# Shaping a minibinder against ribosomal protein uS10

A proline in a loop of small ribosomal subunit protein uS10 offers a nonpolar ring beside strands rich in arginine. This is the site that a 73-residue helical minibinder covers. Every structure and binding effect described here is computed, not measured.

Target sequence: MPKSPLKTKEKEKEKEAEEKQRLRIRVRAYDHKILDSSVKQIVDTALRYGSEIHGPVPLPTEIKKYTVNRSSFVHKNAREQFEMRVHRRLIDILNPTAKVVEAMTNLNLPAGVDIEIKM

Starting binder: GEEEVRRFLYSYPGIKKEIYEMIQDEEEYRRESRAIMLEEGYGEEFTDILLDVIMEAAEIYKKMKEREEEENQ

A model of the two together, with the target as the first chain:
Amino acid sequence: MPKSPLKTKEKEKEKEAEEKQRLRIRVRAYDHKILDSSVKQIVDTALRYGSEIHGPVPLPTEIKKYTVNRSSFVHKNAREQFEMRVHRRLIDILNPTAKVVEAMTNLNLPAGVDIEIKM
Amino acid sequence: GEEEVRRFLYSYPGIKKEIYEMIQDEEEYRRESRAIMLEEGYGEEFTDILLDVIMEAAEIYKKMKEREEEENQ
Repeated sequence: MPKSPLKTKEKEKEKEAEEKQRLRIRVRAYDHKILDSSVKQIVDTALRYGSEIHGPVPLPTEIKKYTVNRSSFVHKNAREQFEMRVHRRLIDILNPTAKVVEAMTNLNLPAGVDIEIKM
Repeated sequence: GEEEVRRFLYSYPGIKKEIYEMIQDEEEYRRESRAIMLEEGYGEEFTDILLDVIMEAAEIYKKMKEREEEENQ
């Protein structure tokens, strides 16, 4: 017969009223060089404010092909095959302070970099 | 290693569904993604480990959908 230890964990959740415990940042871009530069900026900022970080980890690259004819030859000029690559990185910031959250929302990132922040 | 990559990647909600829907041809995707990752500077061993985990994720989601369809009959 299972006992009901779950009530203890619900009381521990009431202690969480102070701050969010994880900040998950998903970064996307079409250019991996710009993406990695932006990721470095995010990581450097978080470390500057004393936060602990997991990542950055590459998420699977999304390969989207335009395609009236994807079987067309890849000629040396390559312009007949349209391929878009969406590079992605995932960063977790542990126990973020209000200063870190504000810093992340105020970052100046280049055009073409898309950030999704989840709390 | 592989266990660490699997744990981190699978902790992202909806990742298995996203991967499954993203891949149209497994062999083509694996070959092309491998070339992309090597071009970005990742090592061959890490690249192959990540791709194995990616293909595993797609297979897991596919089996979950198939099981749900059988249960709904």

All mutations are in the binder. Each variant is built on and compared with the baseline, the best design so far.

## Helix 3 and its neighbors at the interface

The binder's Phe8 rests against target His54, Val57 and Leu90. Its Glu40 touches target His32, hydrogen-bonds to His87 and forms a salt bridge with Arg89. Does mutating phenylalanine 8 to alanine and glutamate 40 to serine lose or gain affinity?

Prediction: It loses affinity, and no reliable pose emerges. Both shorter side chains probably fall short of their partners, though their effects cannot be separated.

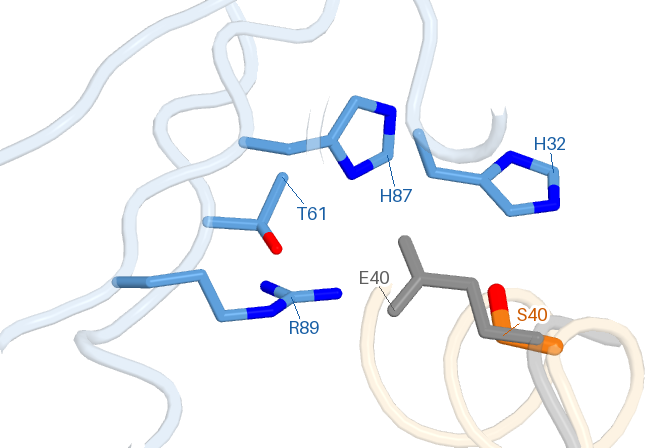
Glutamate 40 to serine, laid onto the earlier pose, with the old side chain gray, the new one orange and target His32, His87 and Arg89 blue. The close-ups each come from a single predicted structure, whose polar contacts are dashed; a bond that most other predictions lack is treated as absent in the text.

In helix 3, the binder's Ile36 lies against target Ile63 and Arg85, a turn from where Glu40 meets target Arg89. Does changing isoleucine 36 to glutamine and glutamate 40 to glutamine disrupt association?

Prediction: Yes, association suffers, and the binder's placement is uncertain. Glutamine makes one position polar and the other neutral, plausibly costing both packing and charge pairing.

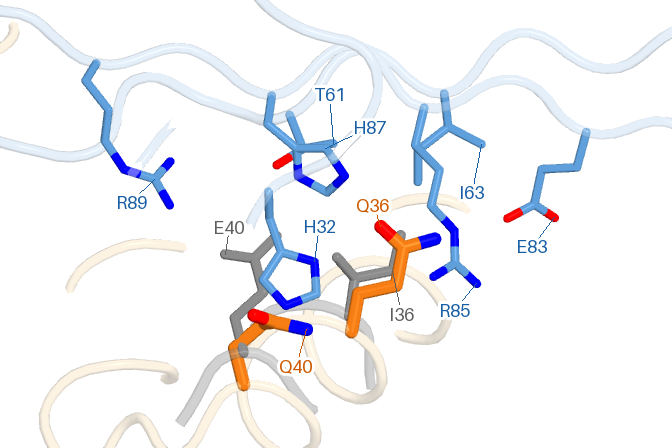
Isoleucine 36 and glutamate 40 to glutamine, laid onto the earlier pose near target Ile63, Arg85 and Arg89.

The binder's loop residue Tyr12 contacts target Arg24 and Leu90 and hydrogen-bonds to Arg26. Phe46, in binder helix 4, covers target Pro58. What do tyrosine 12 to alanine, glutamate 40 to valine and phenylalanine 46 to leucine do to affinity?

Prediction: They reduce it. With no dependable pose and separate patches altered together, no single mutation can take the blame.

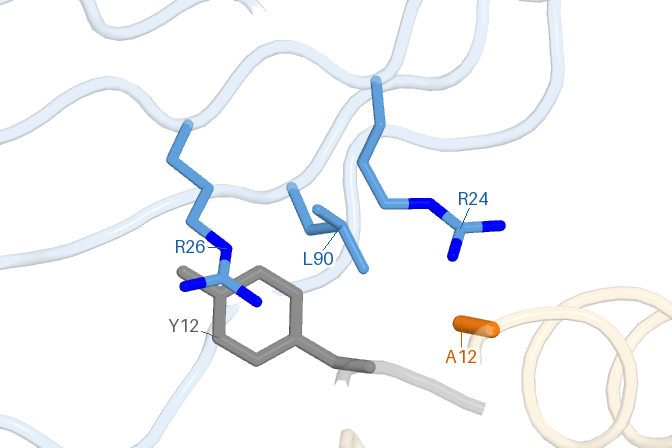
Tyrosine 12 to alanine beside target Arg24, Arg26 and Leu90.

Should isoleucine 36 to glutamine alone, at the contact with target Ile63 and Arg85, bind worse than the baseline?

Prediction: Yes, worse, with no clear docking position. Target Ile63 and the hydrocarbon stem of Arg85 likely need a nonpolar partner, since burying an amide means stripping away its water.

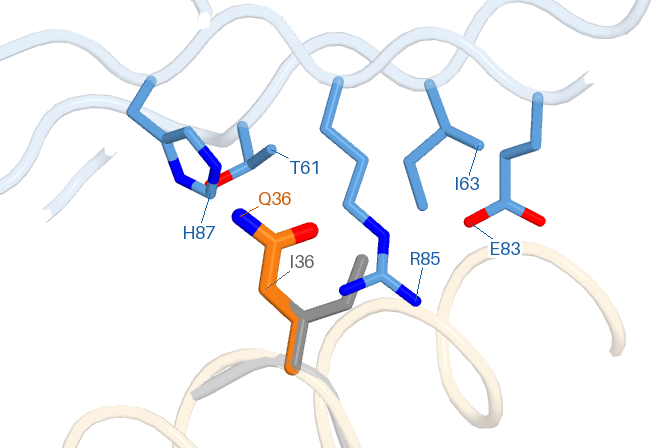
Isoleucine 36 to glutamine, overlaid on the earlier pose near target Ile63 and Arg85.

Tyr29, in binder helix 3, hydrogen-bonds to the backbone of target Thr61 and touches Ile63. Is tyrosine 29 to phenylalanine, together with phenylalanine 8 to tyrosine and glutamate 40 to arginine, bad news for binding?

Prediction: Yes, very bad news, and the pose is unresolved. Phe29 lacks the bonding hydroxyl, and Arg40 may repel target Arg89. The starting design remains the baseline.

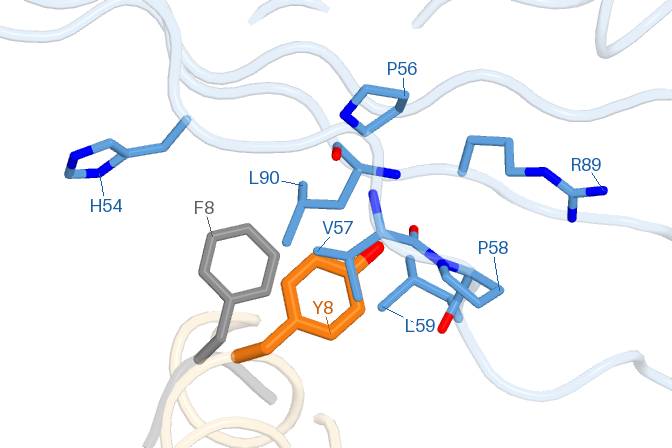
Phenylalanine 8 to tyrosine, overlaid on the earlier pose near target His54, Val57 and Leu90.

## The target's proline loop and nearby arginines

The binder's Glu2 has no steady partner, its Tyr12 contacts target Arg24, Arg26 and Leu90, and its Met22, in helix 2, lies on target Pro60 and Glu62. Would glutamate 2 to lysine, tyrosine 12 to valine and methionine 22 to isoleucine make binding weaker or stronger?

Prediction: Much stronger, most likely, and all three enter the baseline. Lys2 still has no steady partner, Val12 only grazes the tyrosine's former neighbors, and Ile22 keeps just target Glu62. These contacts do not explain the gain.

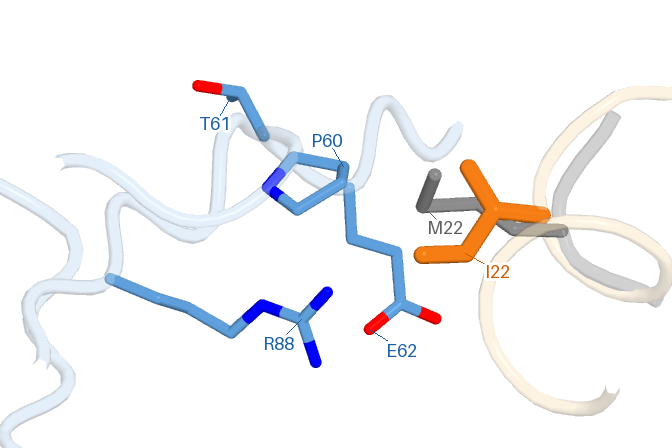
Methionine 22 to isoleucine beside target Pro60 and Glu62.

Target Pro58 is brushed by Met37 of binder helix 3 and contacted more fully by Leu50 of helix 4. Does a variant with methionine 37 to leucine and leucine 50 to methionine lose or gain affinity?

Prediction: It loses a great deal and has no trustworthy pose. Both positions stay nonpolar, so side-chain shape may matter around this proline.

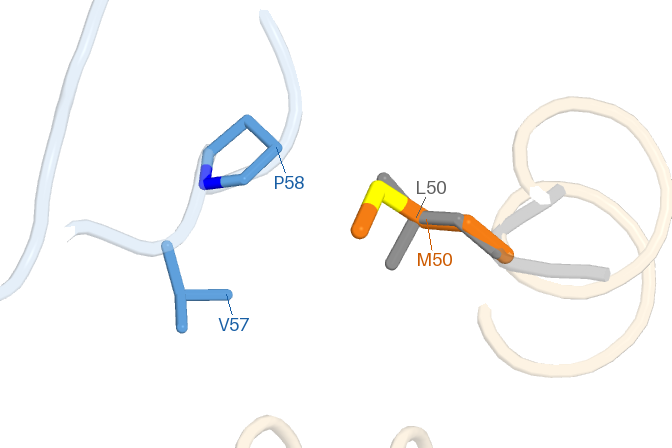
Leucine 50 to methionine, laid onto the earlier pose beside target Val57 and Pro58.

The binder's Ser11 hydrogen-bonds to target Arg24 through backbone and side chain, its Ile15 skims target Leu59, and its Glu39 pairs with target Arg85. Do serine 11 to alanine, isoleucine 15 to phenylalanine and glutamate 39 to arginine disrupt association?

Prediction: Yes, severely, leaving the placement in doubt. The missing hydroxyl, the added bulk and a positive charge facing target Arg85 could each contribute.

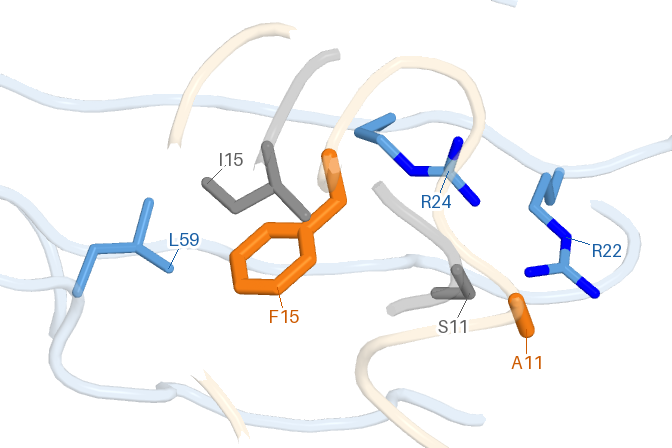
Serine 11 to alanine and isoleucine 15 to phenylalanine near target Arg22, Arg24 and Leu59.

## Helix 1 and the target's strands

The binder's Phe8 sits on target His54, Val57 and Leu90. Its Glu32, in helix 3, pairs with target Lys65 but lies near the like-charged Glu83. What do phenylalanine 8 to tyrosine and glutamate 32 to lysine do to affinity?

Prediction: They raise it, and both are carried forward. Tyr8 keeps the ring contacts and adds hydrogen bonds to target Asp92 and the His54 backbone. Lys32 touches target Ile63 and pairs with Glu83, although Lys65 is now a like-charged neighbor. Either mutation could be responsible.

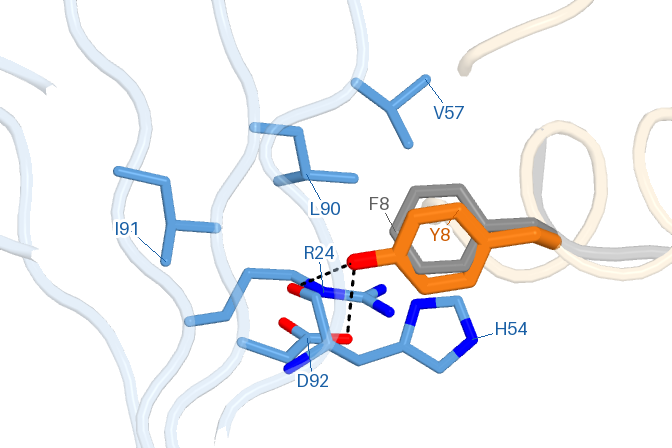
Phenylalanine 8 to tyrosine among target His54, Val57, Leu90 and Asp92.

The binder's Ser11 bonds to target Arg24, while its Ile54, in helix 4, rests on target Pro60. Should a variant with serine 11 to tryptophan and isoleucine 54 to leucine bind worse than the baseline?

Prediction: Yes, far worse, with no settled pose. Tryptophan may be too large for the serine's place, and leucine's different branching may fit the proline poorly.

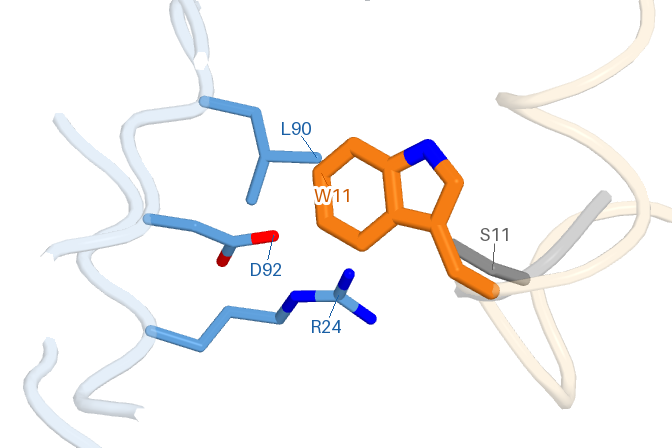
Serine 11 to tryptophan, overlaid on the earlier pose near target Arg24, Leu90 and Asp92.

The binder's Tyr8 hydrogen-bonds to target His54 and Asp92. Is tyrosine 8 to phenylalanine, on its own, bad news for binding?

Prediction: Yes, very bad news. The ring still touches target His54, Val57, Leu90 and Asp92, but the hydrogen bonds vanish. This isolates the hydroxyl, and suggests that the earlier variant combining Tyr8 with Phe29 and Arg40 suffered from those companions.

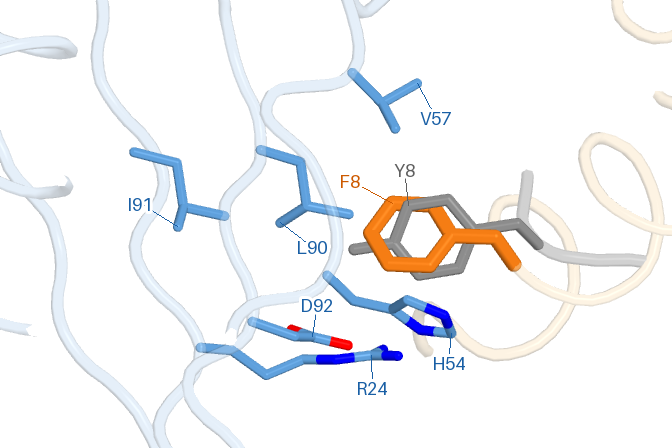
Tyrosine 8 to phenylalanine among target His54, Val57, Leu90 and Asp92.

In binder helix 1, Tyr8 spans target His54 and Asp92, and Ser11 holds target Arg24. Would tyrosine 8 to leucine with serine 11 to glutamate make binding weaker or stronger?

Prediction: Much weaker, most likely. Leu8 retains only target Val57, Glu11 forms a salt bridge with target Arg22, and the binder's Val12 settles against target Leu90. The new contacts apparently cannot replace the ring and the lost hydrogen bonds.

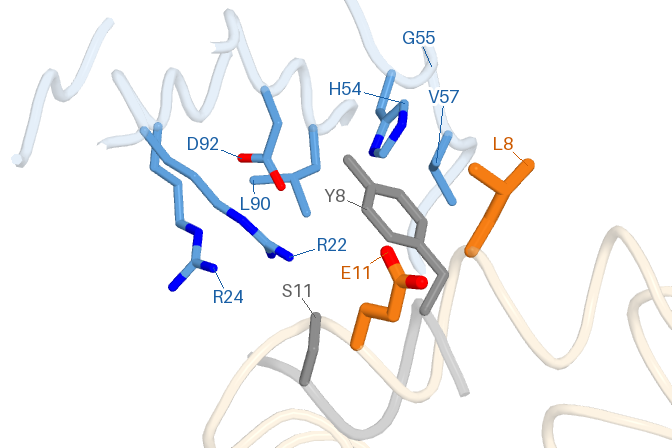
Tyrosine 8 to leucine and serine 11 to glutamate near target Arg22, Arg24 and Val57.

The binder's Leu9 makes only glancing contact with target Leu59. Does leucine 9 to glutamate lose or gain affinity?

Prediction: It loses heavily. The binder docks differently, with Glu9 bonded backbone to backbone with target Thr61, touching Ile63 and pairing with Arg85 near the like-charged Glu83. Leucine may support the binder's own fold, which would make it important despite its slight contact.

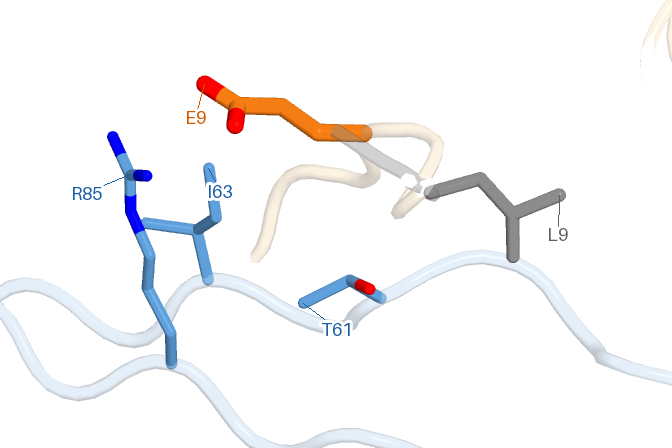
Leucine 9 to glutamate near target Thr61, Ile63 and Arg85, with the old binder laid onto the new pose.

## Salt bridges and nonpolar patches across the site

Glu18, in binder helix 2, forms salt bridges with target Arg26 and Arg88, while the binder's Glu40 engages target His32, His87 and Arg89. Do glutamate 18 to tyrosine and glutamate 40 to histidine disrupt association?

Prediction: Yes, severely, and no convincing pose remains. Removing negative charges that face arginines is the likely cause.

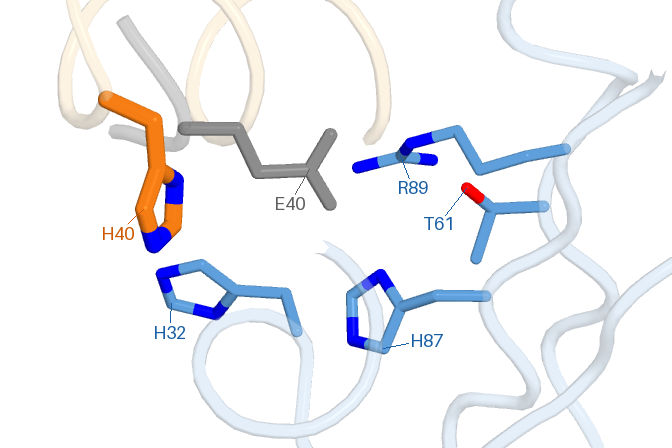
Glutamate 40 to histidine, laid onto the earlier pose near target His32, His87 and Arg89.

The binder's Tyr8 bonds to target His54 and Asp92, and its Lys32 pairs with target Glu83. What do tyrosine 8 to valine and lysine 32 to arginine do to affinity?

Prediction: They reduce it sharply. The binder shifts, bringing Val8 to target Pro60, Thr61 and Ile63, and Arg32 to target Glu52 and His54. Its Ser11 loses target Arg24, and its Ile22 loses target Glu62. Losing the tyrosine may free helix 1 to slide, though arginine could contribute.

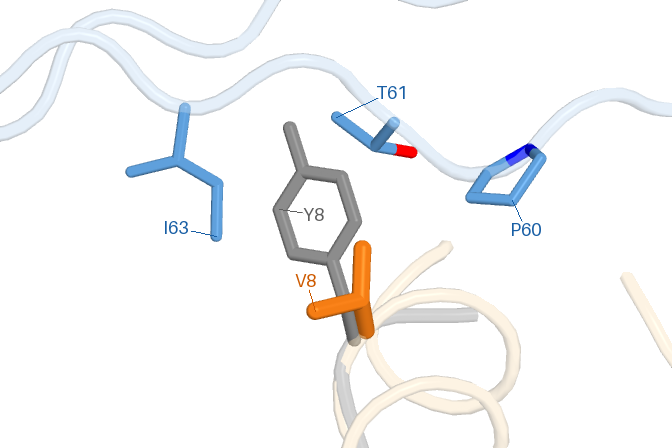
Tyrosine 8 to valine near target Pro60, Thr61 and Ile63, with the old binder laid onto the new pose.

The binder's Tyr8 ring covers target Val57 and Leu90, and its Ile22 touches target Glu62. Should a variant with tyrosine 8 to leucine and isoleucine 22 to leucine bind worse than the baseline?

Prediction: Yes, far worse. In a shifted pose, Leu22 reaches target Pro60 as well as Glu62, but Leu8 hardly meets target Val57. The missing tyrosine is again the likelier cause.

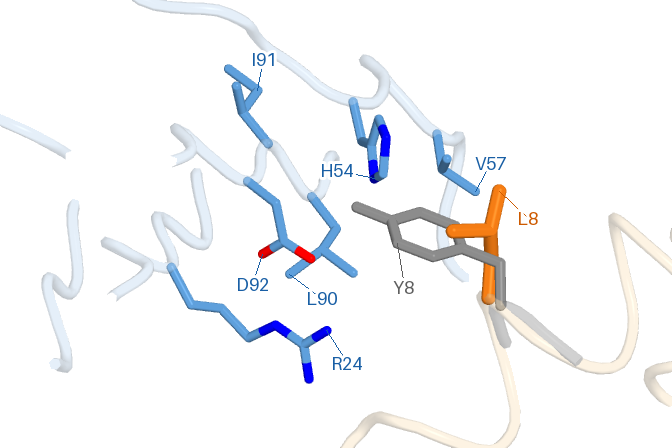
Tyrosine 8 to leucine near target His54, Val57, Leu90 and Asp92.

Leu50, in binder helix 4, lies against target Pro58. Is leucine 50 to isoleucine bad news for binding?

Prediction: No, it is good news, and the mutation is kept. Ile50 stays on target Pro58, the binder's Met37 now presses against that ring too, and its Tyr8 gains a hydrogen bond to the backbone of target Asp92. Moving the side chain's branch point may let the interface seat more snugly.

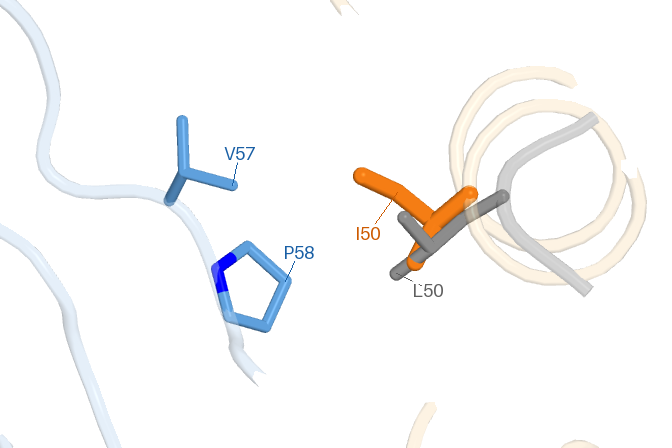
Leucine 50 to isoleucine beside target Val57 and Pro58.

## The whole interface

The best design overall carries Lys2, Tyr8, Val12, Ile22, Lys32 and Ile50. It has a confidently modelled interface and is predicted to bind far better than the starting binder.

Final binder: GKEEVRRYLYSVPGIKKEIYEIIQDEEEYRRKSRAIMLEEGYGEEFTDIILDVIMEAAEIYKKMKEREEEENQ

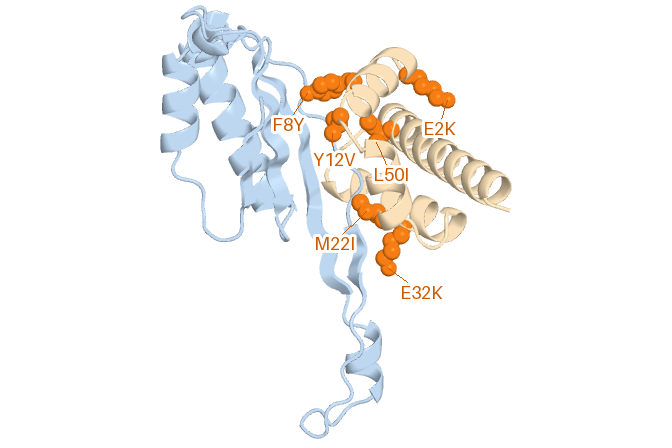
The final complex, with the target pale blue, the binder pale orange and side chains that differ from the start as orange spheres.

The predictions favor tyrosine at binder position 8, with its ring on target Val57 and Leu90 and its hydroxyl bonding to His54 and Asp92. They also favor closely fitted nonpolar side chains: isoleucine at 36 against target Ile63, and isoleucine at 50 against target Pro58, alongside the binder's Met37, Tyr42 and Phe46. Single mutations support the choices at 8, 36 and 50.

Combined mutations suggest, less firmly, keeping a small hydrogen-bonding serine at 11 and glutamates at 18, 39 and 40 opposite the target's arginines. Lys2, Val12 and Ile22 are supported only as a group, and Lys32 has no demonstrated benefit of its own.

The predictions argue against losing the hydroxyl at 8, putting a negative charge at 9 or placing a polar amide at 36. They also give little reason to chase a new salt bridge that comes at the expense of the established pose.